Student: The target is a DUF3363 domain-containing protein from Alphaproteobacteria: MSTLGEQLASETGLPHSPAQAGEHVAGVYRRQLTLSSGRFAMIEGLTPDGGLGFQLVPWSREIERKLGQHISGVARAGGGIDWSLGRKRDLGI

The starting antibody Fv, with heavy (HC) and light (LC) chains each numbered sequentially, is: VH: QVQLVQSGAEVKKPGASVKVSCKGSGYTFRLFSMHWVRQAPGQRLEWIGEIFAQDGNTRYNQKFKGRVTLTVDISASTAYMELSSLRSEDTAVYYCARDNGAFHILNIWGQGTLVTVSS VL: DVVMTQSPLSLPVTPGEPASISCRSSQSLVSSYGYPYLNWYLQKPGQSPQLLIYGVSNRASGVPDRFSGSGSGTDFTLKISRVEAEDVGVYYCMQSLQYPFTFGQGTKVEIK

The two are predicted to dock like this:
């Protein structure tokens, strides 16, 4: 995760803002990346300081049909995201 | 150093097809989308479409749907644009441009390929 | 399709003087989460386009700070605080919120 995030930050010119457990993840789910180490979602959005960046998170089936949409959730200990989808109101729209 | 190098100029007759290549280097090719944009003489830039290298997913400007095919060869780090049923109004410089992966930013461009369609 | 309209289309300038280019879109370029999908490109004579500004106001790497962007919603401006000879070329605004991505007509900046 951190090595891929560093590689993508270098190749995009945008900061990678990894979420620690308990922190929020929010933004547009722009791409699904499939690697030998697993499947990941690239989330474009604002950094904590209000700049532009992305977050690279583990992909999960919950977001399978959310490509191109704004999504949000909370990072879990041990990886993964507790996504707020479908039945909860999204603060972005 | 990130580079996109395109194939050379082409002269075609109406009704033919053309296939332009765009070789990427200095970055992880399969993780990024490649876009194609053209510019007819004296005209504005016109977006043709995009392909995500990892899975070959495409999106086309409806204006070109049915005549344009975008493909990639990941092992060669090369993207291709094929335009069929050429007409004189397809005379343009064709550019490839790499999406930087977020915010739809086209930050790296190839040198362009002139395609001339004349009888 | 989102229509992008630039003004002026031709902009002769004296070196050292400021320049200002306007771009207007037929609909808002701001996403539901607040990011404006408006970019500026410069195409120097005989060259491919190069990115200057993304998201209205963010300079691309290596772009001098004499270039700045501003605007909101549907009205956007690119400013060059002091034009240099190397700044000649055609400037394009581009929207990337909605497919197909669309460009303005271009503004040709040249030294008079």
């Amino acid at each position: 995760m951190s090595t891929l995030g560093e590689q993508l930050a270098s190749e995009t010119g945008l900061p990678h803002s990894p979420a620690q457990a308990g922190e929020h993840v929010a933004g547009v789910y722009r791409r699904q990346l499939t690697l030998s180490s697993g499947r990941f979602a690239m989330i474009e959005g604002l950094t904590p300081d209000g700049g532009l960046g992305f977050q690279l998170v583990p992909w999960s089936r919950e977001i399978e049909r959310k490509l191109g949409q704004h999504i949000s959730g909370v990072a879990r200990a041990g990886g993964g995201i507790d996504w707020s989808l479908g039945r909860k109101r999204d603060l972005g729209i | 150093q990130v580079q996109l190098v395109q194939s050379g100029a082409e002269v075609k007759k109406p009704g033919a097809s053309v296939k332009v290549s765009c070789k990427g280097s200095g970055y992880t090719f399969r993780l990024f989308s490649m876009h194609w944009v053209r510019q007819a003489p004296g005209q504005r830039l016109e977006w043709i479409g995009e392909i995500f290298a990892q899975d070959g997913n495409t999106r086309y400007n409806q204006k070109f749907k049915g005549r344009v095919t975008l493909t990639v060869d990941i092992s060669a780090s090369t993207a291709y644009m094929e335009l069929s049923s050429l007409r004189s109004e397809d005379t343009a410089v064709y550019y490839c441009a790499r999406d930087n992966g977020a915010f739809h930013i086209l930050n790296i461009w190839g040198q362009g390929t002139l395609v001339t369609v004349s009888s | 399709d989102v229509v992008m309209t630039q003004s002026p289309l031709s902009l002769p300038v004296t070196p050292g003087e400021p320049a200002s280019i306007s771009c207007r879109s037929s609909q808002s370029l701001v996403s539901s989460y607040g990011y404006p999908y408006l970019n500026w490109y410069l195409q120097k004579p005989g060259q491919s386009p190069q990115l200057l500004i993304y998201g209205v106001s963010n300079r691309a790497s290596g772009v001098p700070d004499r270039f700045s962007g501003s605007g909101s919603g549907t009205d956007f401006t690119l400013k060059i605080s002091r034009v240099e000879a190397e700044d000649v070329g055609v400037y394009y605004c581009m929207q990337s919120l909605q497919y197909p991505f669309t460009f303005g007509q271009g503004t040709k900046v040249e030294i008079k």

All structures and binding outcomes here are computed predictions, not measurements.

Does HC D99Q make a better binder than the starting sequence?

Tutor: No, it is predicted to be a far poorer one. HC D99, in CDR-H3, forms a salt bridge with target R31, while neutral glutamine hardly reaches that arginine. Losing the charge pair probably explains the drop, and aspartate stays.

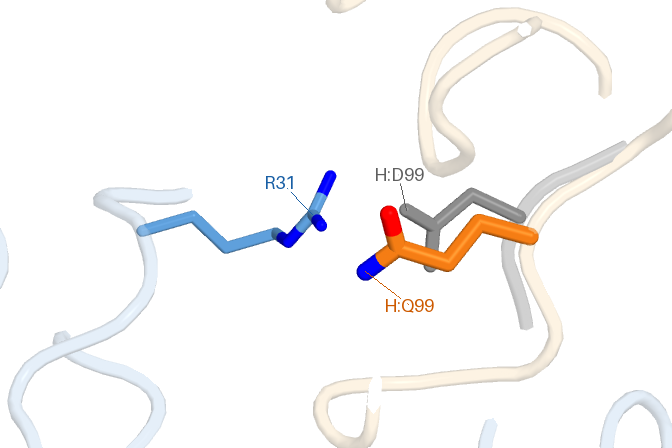
HC D99Q beside target R31, with the old side chain gray, the new one orange and target residues blue. These views use one predicted model apiece and draw its polar contacts as dashes; the discussion ignores those that don't recur across predictions.

Student: What is the verdict on HC L31F: tighter, looser or the same?

Tutor: Tighter, in the model. Leucine at this CDR-H1 position only grazes the target. Phenylalanine rests against target L4, L8, L33 and L35, and its backbone hydrogen-bonds to target R31, although HC S33 loses its own bond there. The larger ring seems to fill the leucine patch better in this setting, and it joins the parent sequence.

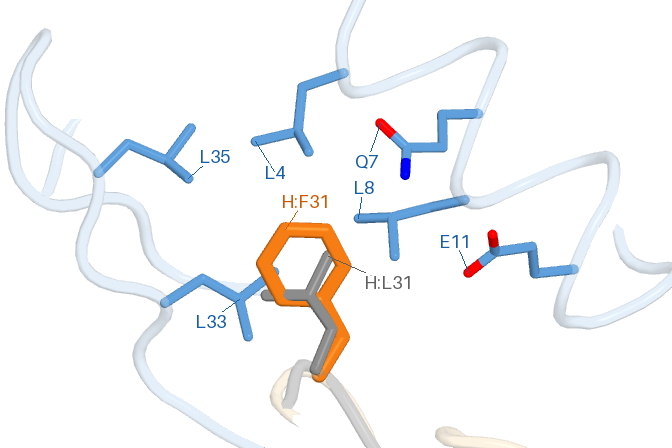
HC L31F among target L4, L8, L33 and L35.

Student: Relative to that parent sequence, would HC A102P raise or lower binding?

Tutor: Raise it, the prediction says. The CDR-H3 alanine makes only glancing contact, whereas proline nestles against target L14, M42 and F54. Its nonpolar ring plausibly suits this greasy patch and may also stiffen the loop. The change carries forward.

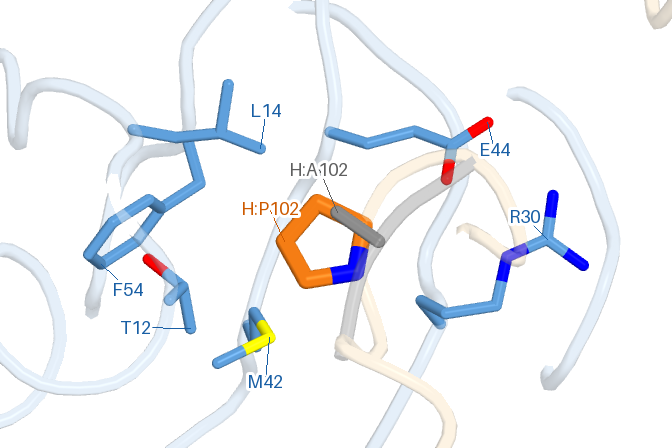
HC A102P with target L14, M42, E44 and F54.

Student: Is the HC T28R candidate worse at binding than the parent sequence?

Tutor: No, they are predicted to be comparable. In CDR-H1, threonine hydrogen-bonds to Q7 and E11 on the target helix. Arginine keeps the Q7 bond and forms a salt bridge with E11, apparently trading one adequate polar arrangement for another. Threonine stays.

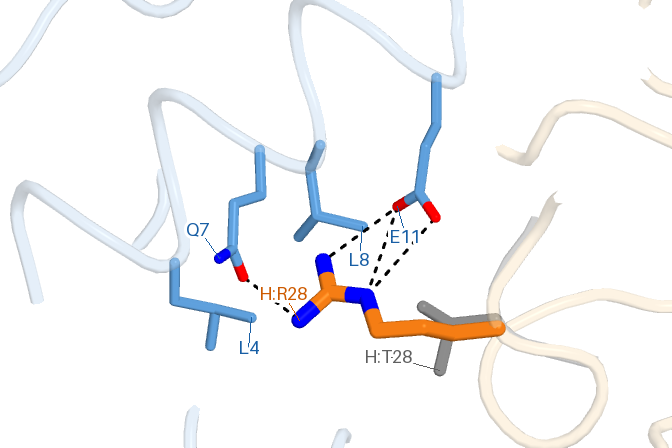
HC T28R beside target Q7 and E11.

Student: Does HC F103L with HC N107D give a better binder?

Tutor: No, a poorer one is expected, so neither CDR-H3 change is kept. Leucine still meets target L14, E44 and L52, but loses phenylalanine's contact with G45 and its backbone bond to E44. HC position 107 only skims target T12 either way, while HC N100 loses its bond to that residue. Either change could be responsible.

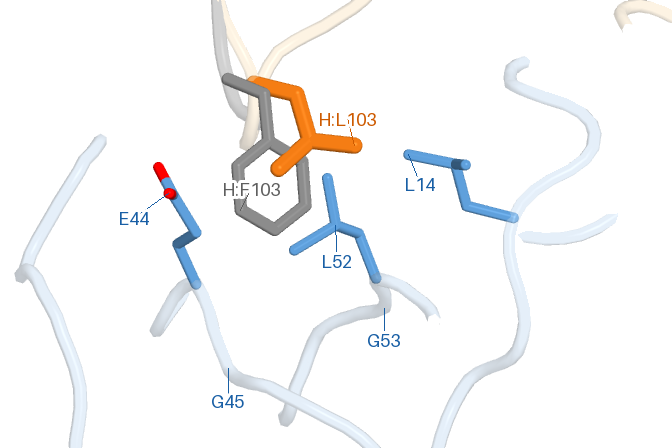
HC F103L with target L14, E44, G45 and L52.

Student: Tighter, looser or the same for HC P102E with HC H104Y?

Tutor: Much looser, as modelled. Tyrosine preserves histidine's hydrogen bond and packing with target R30. Glutamate still touches target L14, M42 and F54, but brings a negative charge into that nonpolar patch and up against target E44. That is a plausible cause, though neither change is tested alone. Both are dropped.

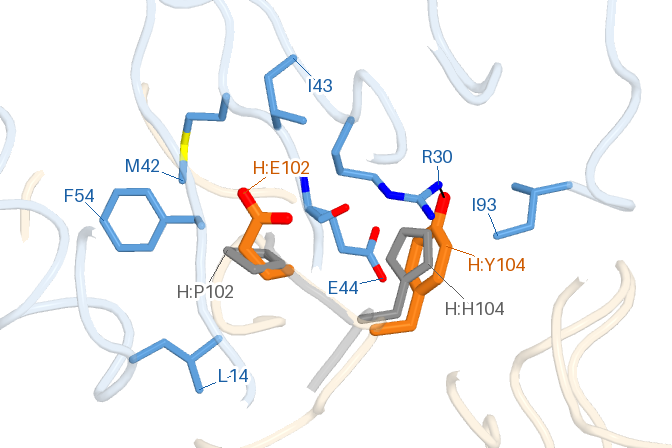
HC P102E and HC H104Y with target L14, R30, M42, E44 and F54.

Student: Would HC N100T with LC S31N be expected to raise or lower binding?

Tutor: Raise it, most likely. Threonine stays against target T12 but gives up asparagine's bond to its backbone. HC N107 now bonds to that backbone, and HC I105 meets target L14. In CDR-L1, the new asparagine just brushes target V28, where serine has no lasting contact. Rearranged CDR-H3 contacts may explain the gain, but the credit cannot be divided. Both changes enter the parent sequence.

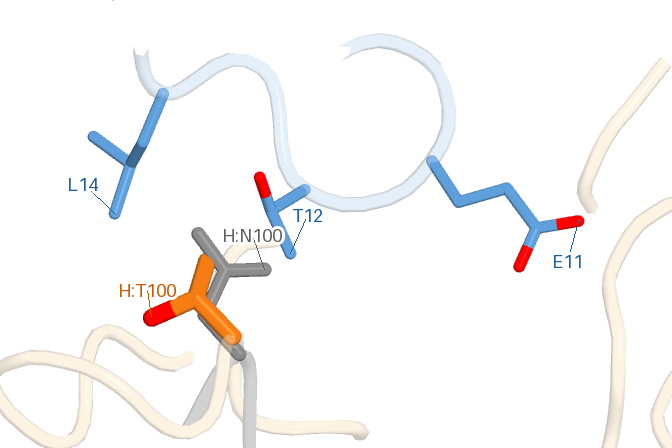
HC N100T near target E11, T12 and L14.

Student: Is LC Y37K worse at binding than this parent sequence?

Tutor: Yes, it is predicted to be worse. The CDR-L1 tyrosine hydrogen-bonds to target E44. Lysine instead bonds to the backbone of target I93 and sits close to positively charged target R30. Repulsion and the lost E44 bond probably outweigh the new contact, so tyrosine remains.

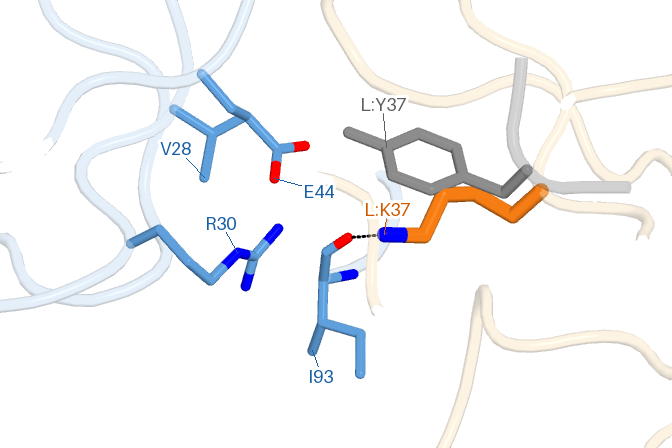
LC Y37K with target R30, E44 and I93.

Student: Is the LC N58V version a better binder?

Tutor: No, the model puts them on par. This CDR-L2 asparagine scarcely reaches target L52, and valine makes no consistent contact, so there seems little to gain or lose. The parent sequence stands.

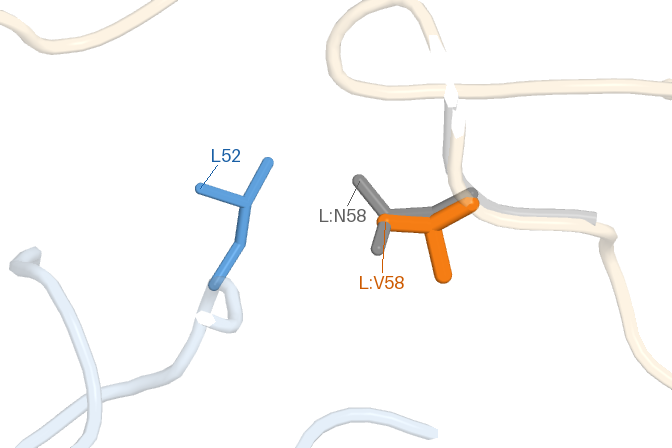
LC N58V with target L52.

Student: What is the verdict on HC S33E together with HC F103L?

Tutor: Looser, by prediction. In CDR-H1, glutamate replaces serine's hydrogen bond to target R31 with a salt bridge. Leucine keeps the backbone bond to target E44 and touches L14, but loses G45 and L52. Both candidates carrying HC F103L fare worse, which casts suspicion on it without isolating it. Neither change is adopted.

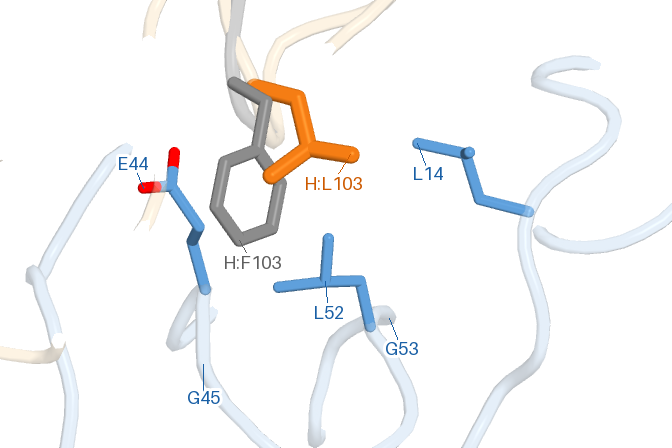
HC F103L beside target L14, E44, G45 and L52.

Student: Would HC R98S with LC N58V raise or lower binding?

Tutor: Lower it sharply, according to the model. HC R98, at the base of CDR-H3, hydrogen-bonds to the backbone of target E11. Neither new residue holds a target contact, and the antibody shifts position. Since LC N58V alone makes little difference, losing the arginine is the likely cause, perhaps because it anchors the loop. The pair is discarded.

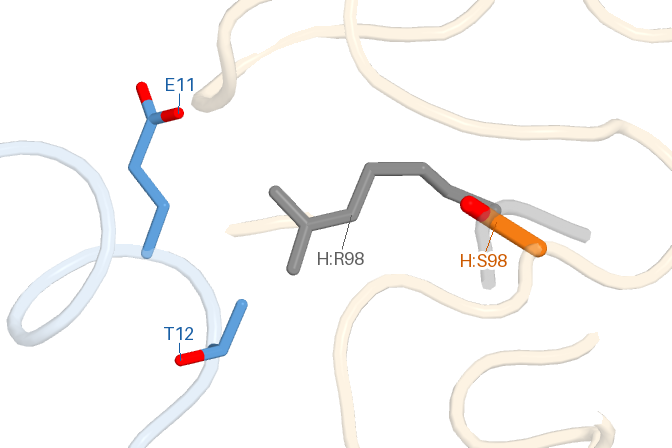
HC R98S near target E11 and T12.

Student: Is the candidate with HC T100Y and LC Y33E worse at binding?

Tutor: Yes, far worse in the prediction. HC Y100 extends from target T12 to L14, while HC I105 loses L14 and HC N107 loses its bond to T12. LC position 33, in CDR-L1, touches target H70 with either residue. Crowding by the tyrosine or the added charge could hurt, but the contacts do not explain so large a drop. Neither is kept.

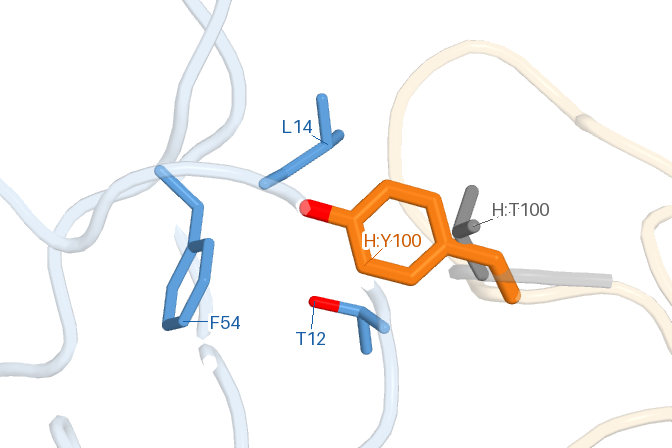
HC T100Y with target T12, L14 and F54.

Student: Does the reversion HC F31L give a better binder than the parent sequence?

Tutor: No, their computed binding is on par. Leucine keeps target L8 but loses L4, L33 and L35, while neighbouring HC F32 picks up L8. Phenylalanine's earlier advantage may therefore depend on the surrounding sequence, and its wider contact alone does not account for both results. Phenylalanine stays.

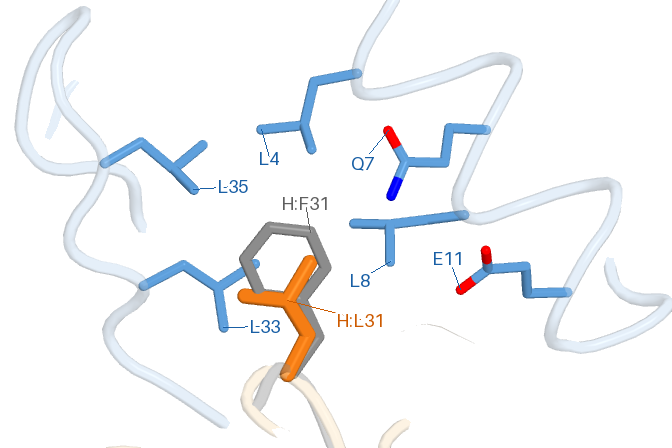
HC F31L among target L4, L8, L33 and L35.

Student: Tighter, looser or the same for HC Y27F with LC Y33F?

Tutor: About the same, as modelled. Each change removes a hydroxyl. HC position 27, in CDR-H1, loses most of its contact with target E11, while the LC ring still lies against target H70. Neither hydroxyl appears essential, but the parent sequence retains both tyrosines.

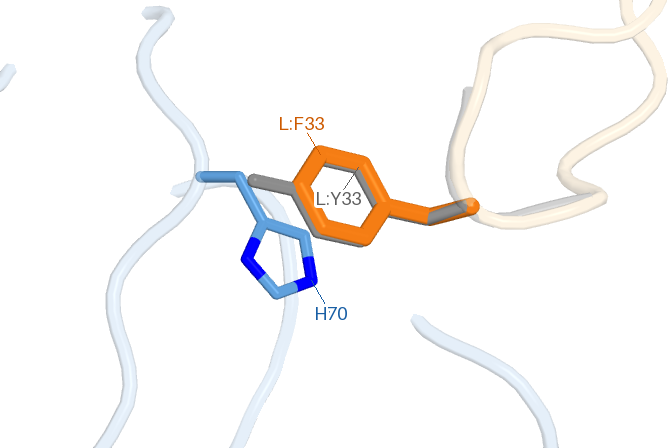
LC Y33F beside target H70.

Student: Would HC S33D be expected to raise or lower binding?

Tutor: Neither; predicted binding is essentially unchanged. Aspartate turns serine's hydrogen bond with target R31 into a salt bridge, but HC D99 loses its own bridge to that arginine. The acids seem to compete for one partner, and serine stays.

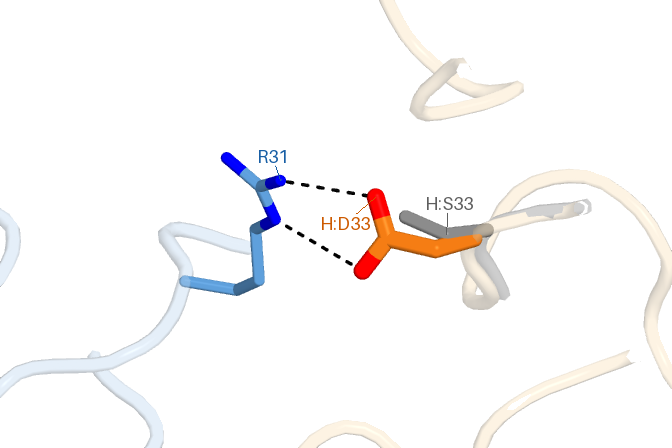
HC S33D beside target R31.

Student: Is LC Y35H worse at binding than the parent sequence?

Tutor: No, they come out comparable in the model. This CDR-L1 tyrosine lies across target G27, V28, G45 and L46 and hydrogen-bonds to H70. Histidine keeps V28 and L46 and bonds to target E44 instead, while LC Y37 regains a bond to target R30. The exchanges appear to balance, so the change is not adopted.

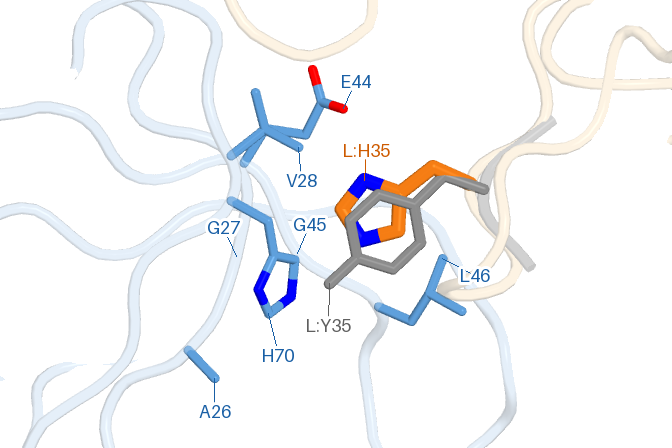
LC Y35H with target G27, V28, E44, L46 and H70.

Student: Which design is best overall?

Tutor: The one carrying HC L31F, HC A102P, HC N100T and LC S31N. It is predicted to bind far better than the start, with a confidently modelled interface: VH: QVQLVQSGAEVKKPGASVKVSCKGSGYTFRFFSMHWVRQAPGQRLEWIGEIFAQDGNTRYNQKFKGRVTLTVDISASTAYMELSSLRSEDTAVYYCARDTGPFHILNIWGQGTLVTVSS VL: DVVMTQSPLSLPVTPGEPASISCRSSQSLVNSYGYPYLNWYLQKPGQSPQLLIYGVSNRASGVPDRFSGSGSGTDFTLKISRVEAEDVGVYYCMQSLQYPFTFGQGTKVEIK

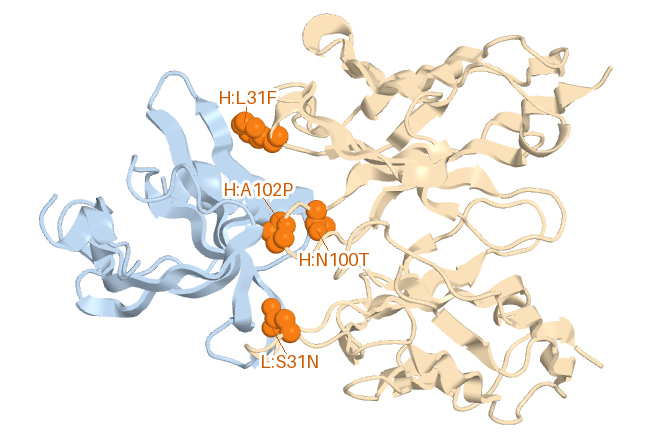
The whole final complex, with the target pale blue, the binder pale orange and side chains that differ from the start as orange spheres.

Student: What does this target want from a binder?

Tutor: The predictions favor nonpolar packing from CDR-H3, framed by specific polar contacts. That means proline at HC 102 against target L14, M42 and F54, and probably an aromatic ring at HC 103 over target G45 and L52. HC 31 suits a hydrophobic residue facing the target's leucine patch, with phenylalanine matching or beating leucine.

They also favor aspartate at HC 99 for target R31, arginine at HC 98 for the backbone of target E11, and tyrosine at LC 37 for target E44. Threonine at HC 100 and asparagine at LC 31 are supported as a pair. HC 28, LC 35 and LC 58 tolerate the alternatives tried.

The predictions argue against neutralizing HC D99 or placing positive charge beside target R30, and a second acid near target R31 brings no gain. More tentatively, because the evidence comes from paired changes, they discourage acids at HC 102 or LC 33, a bulky ring at HC 100 and a smaller side chain at HC 103.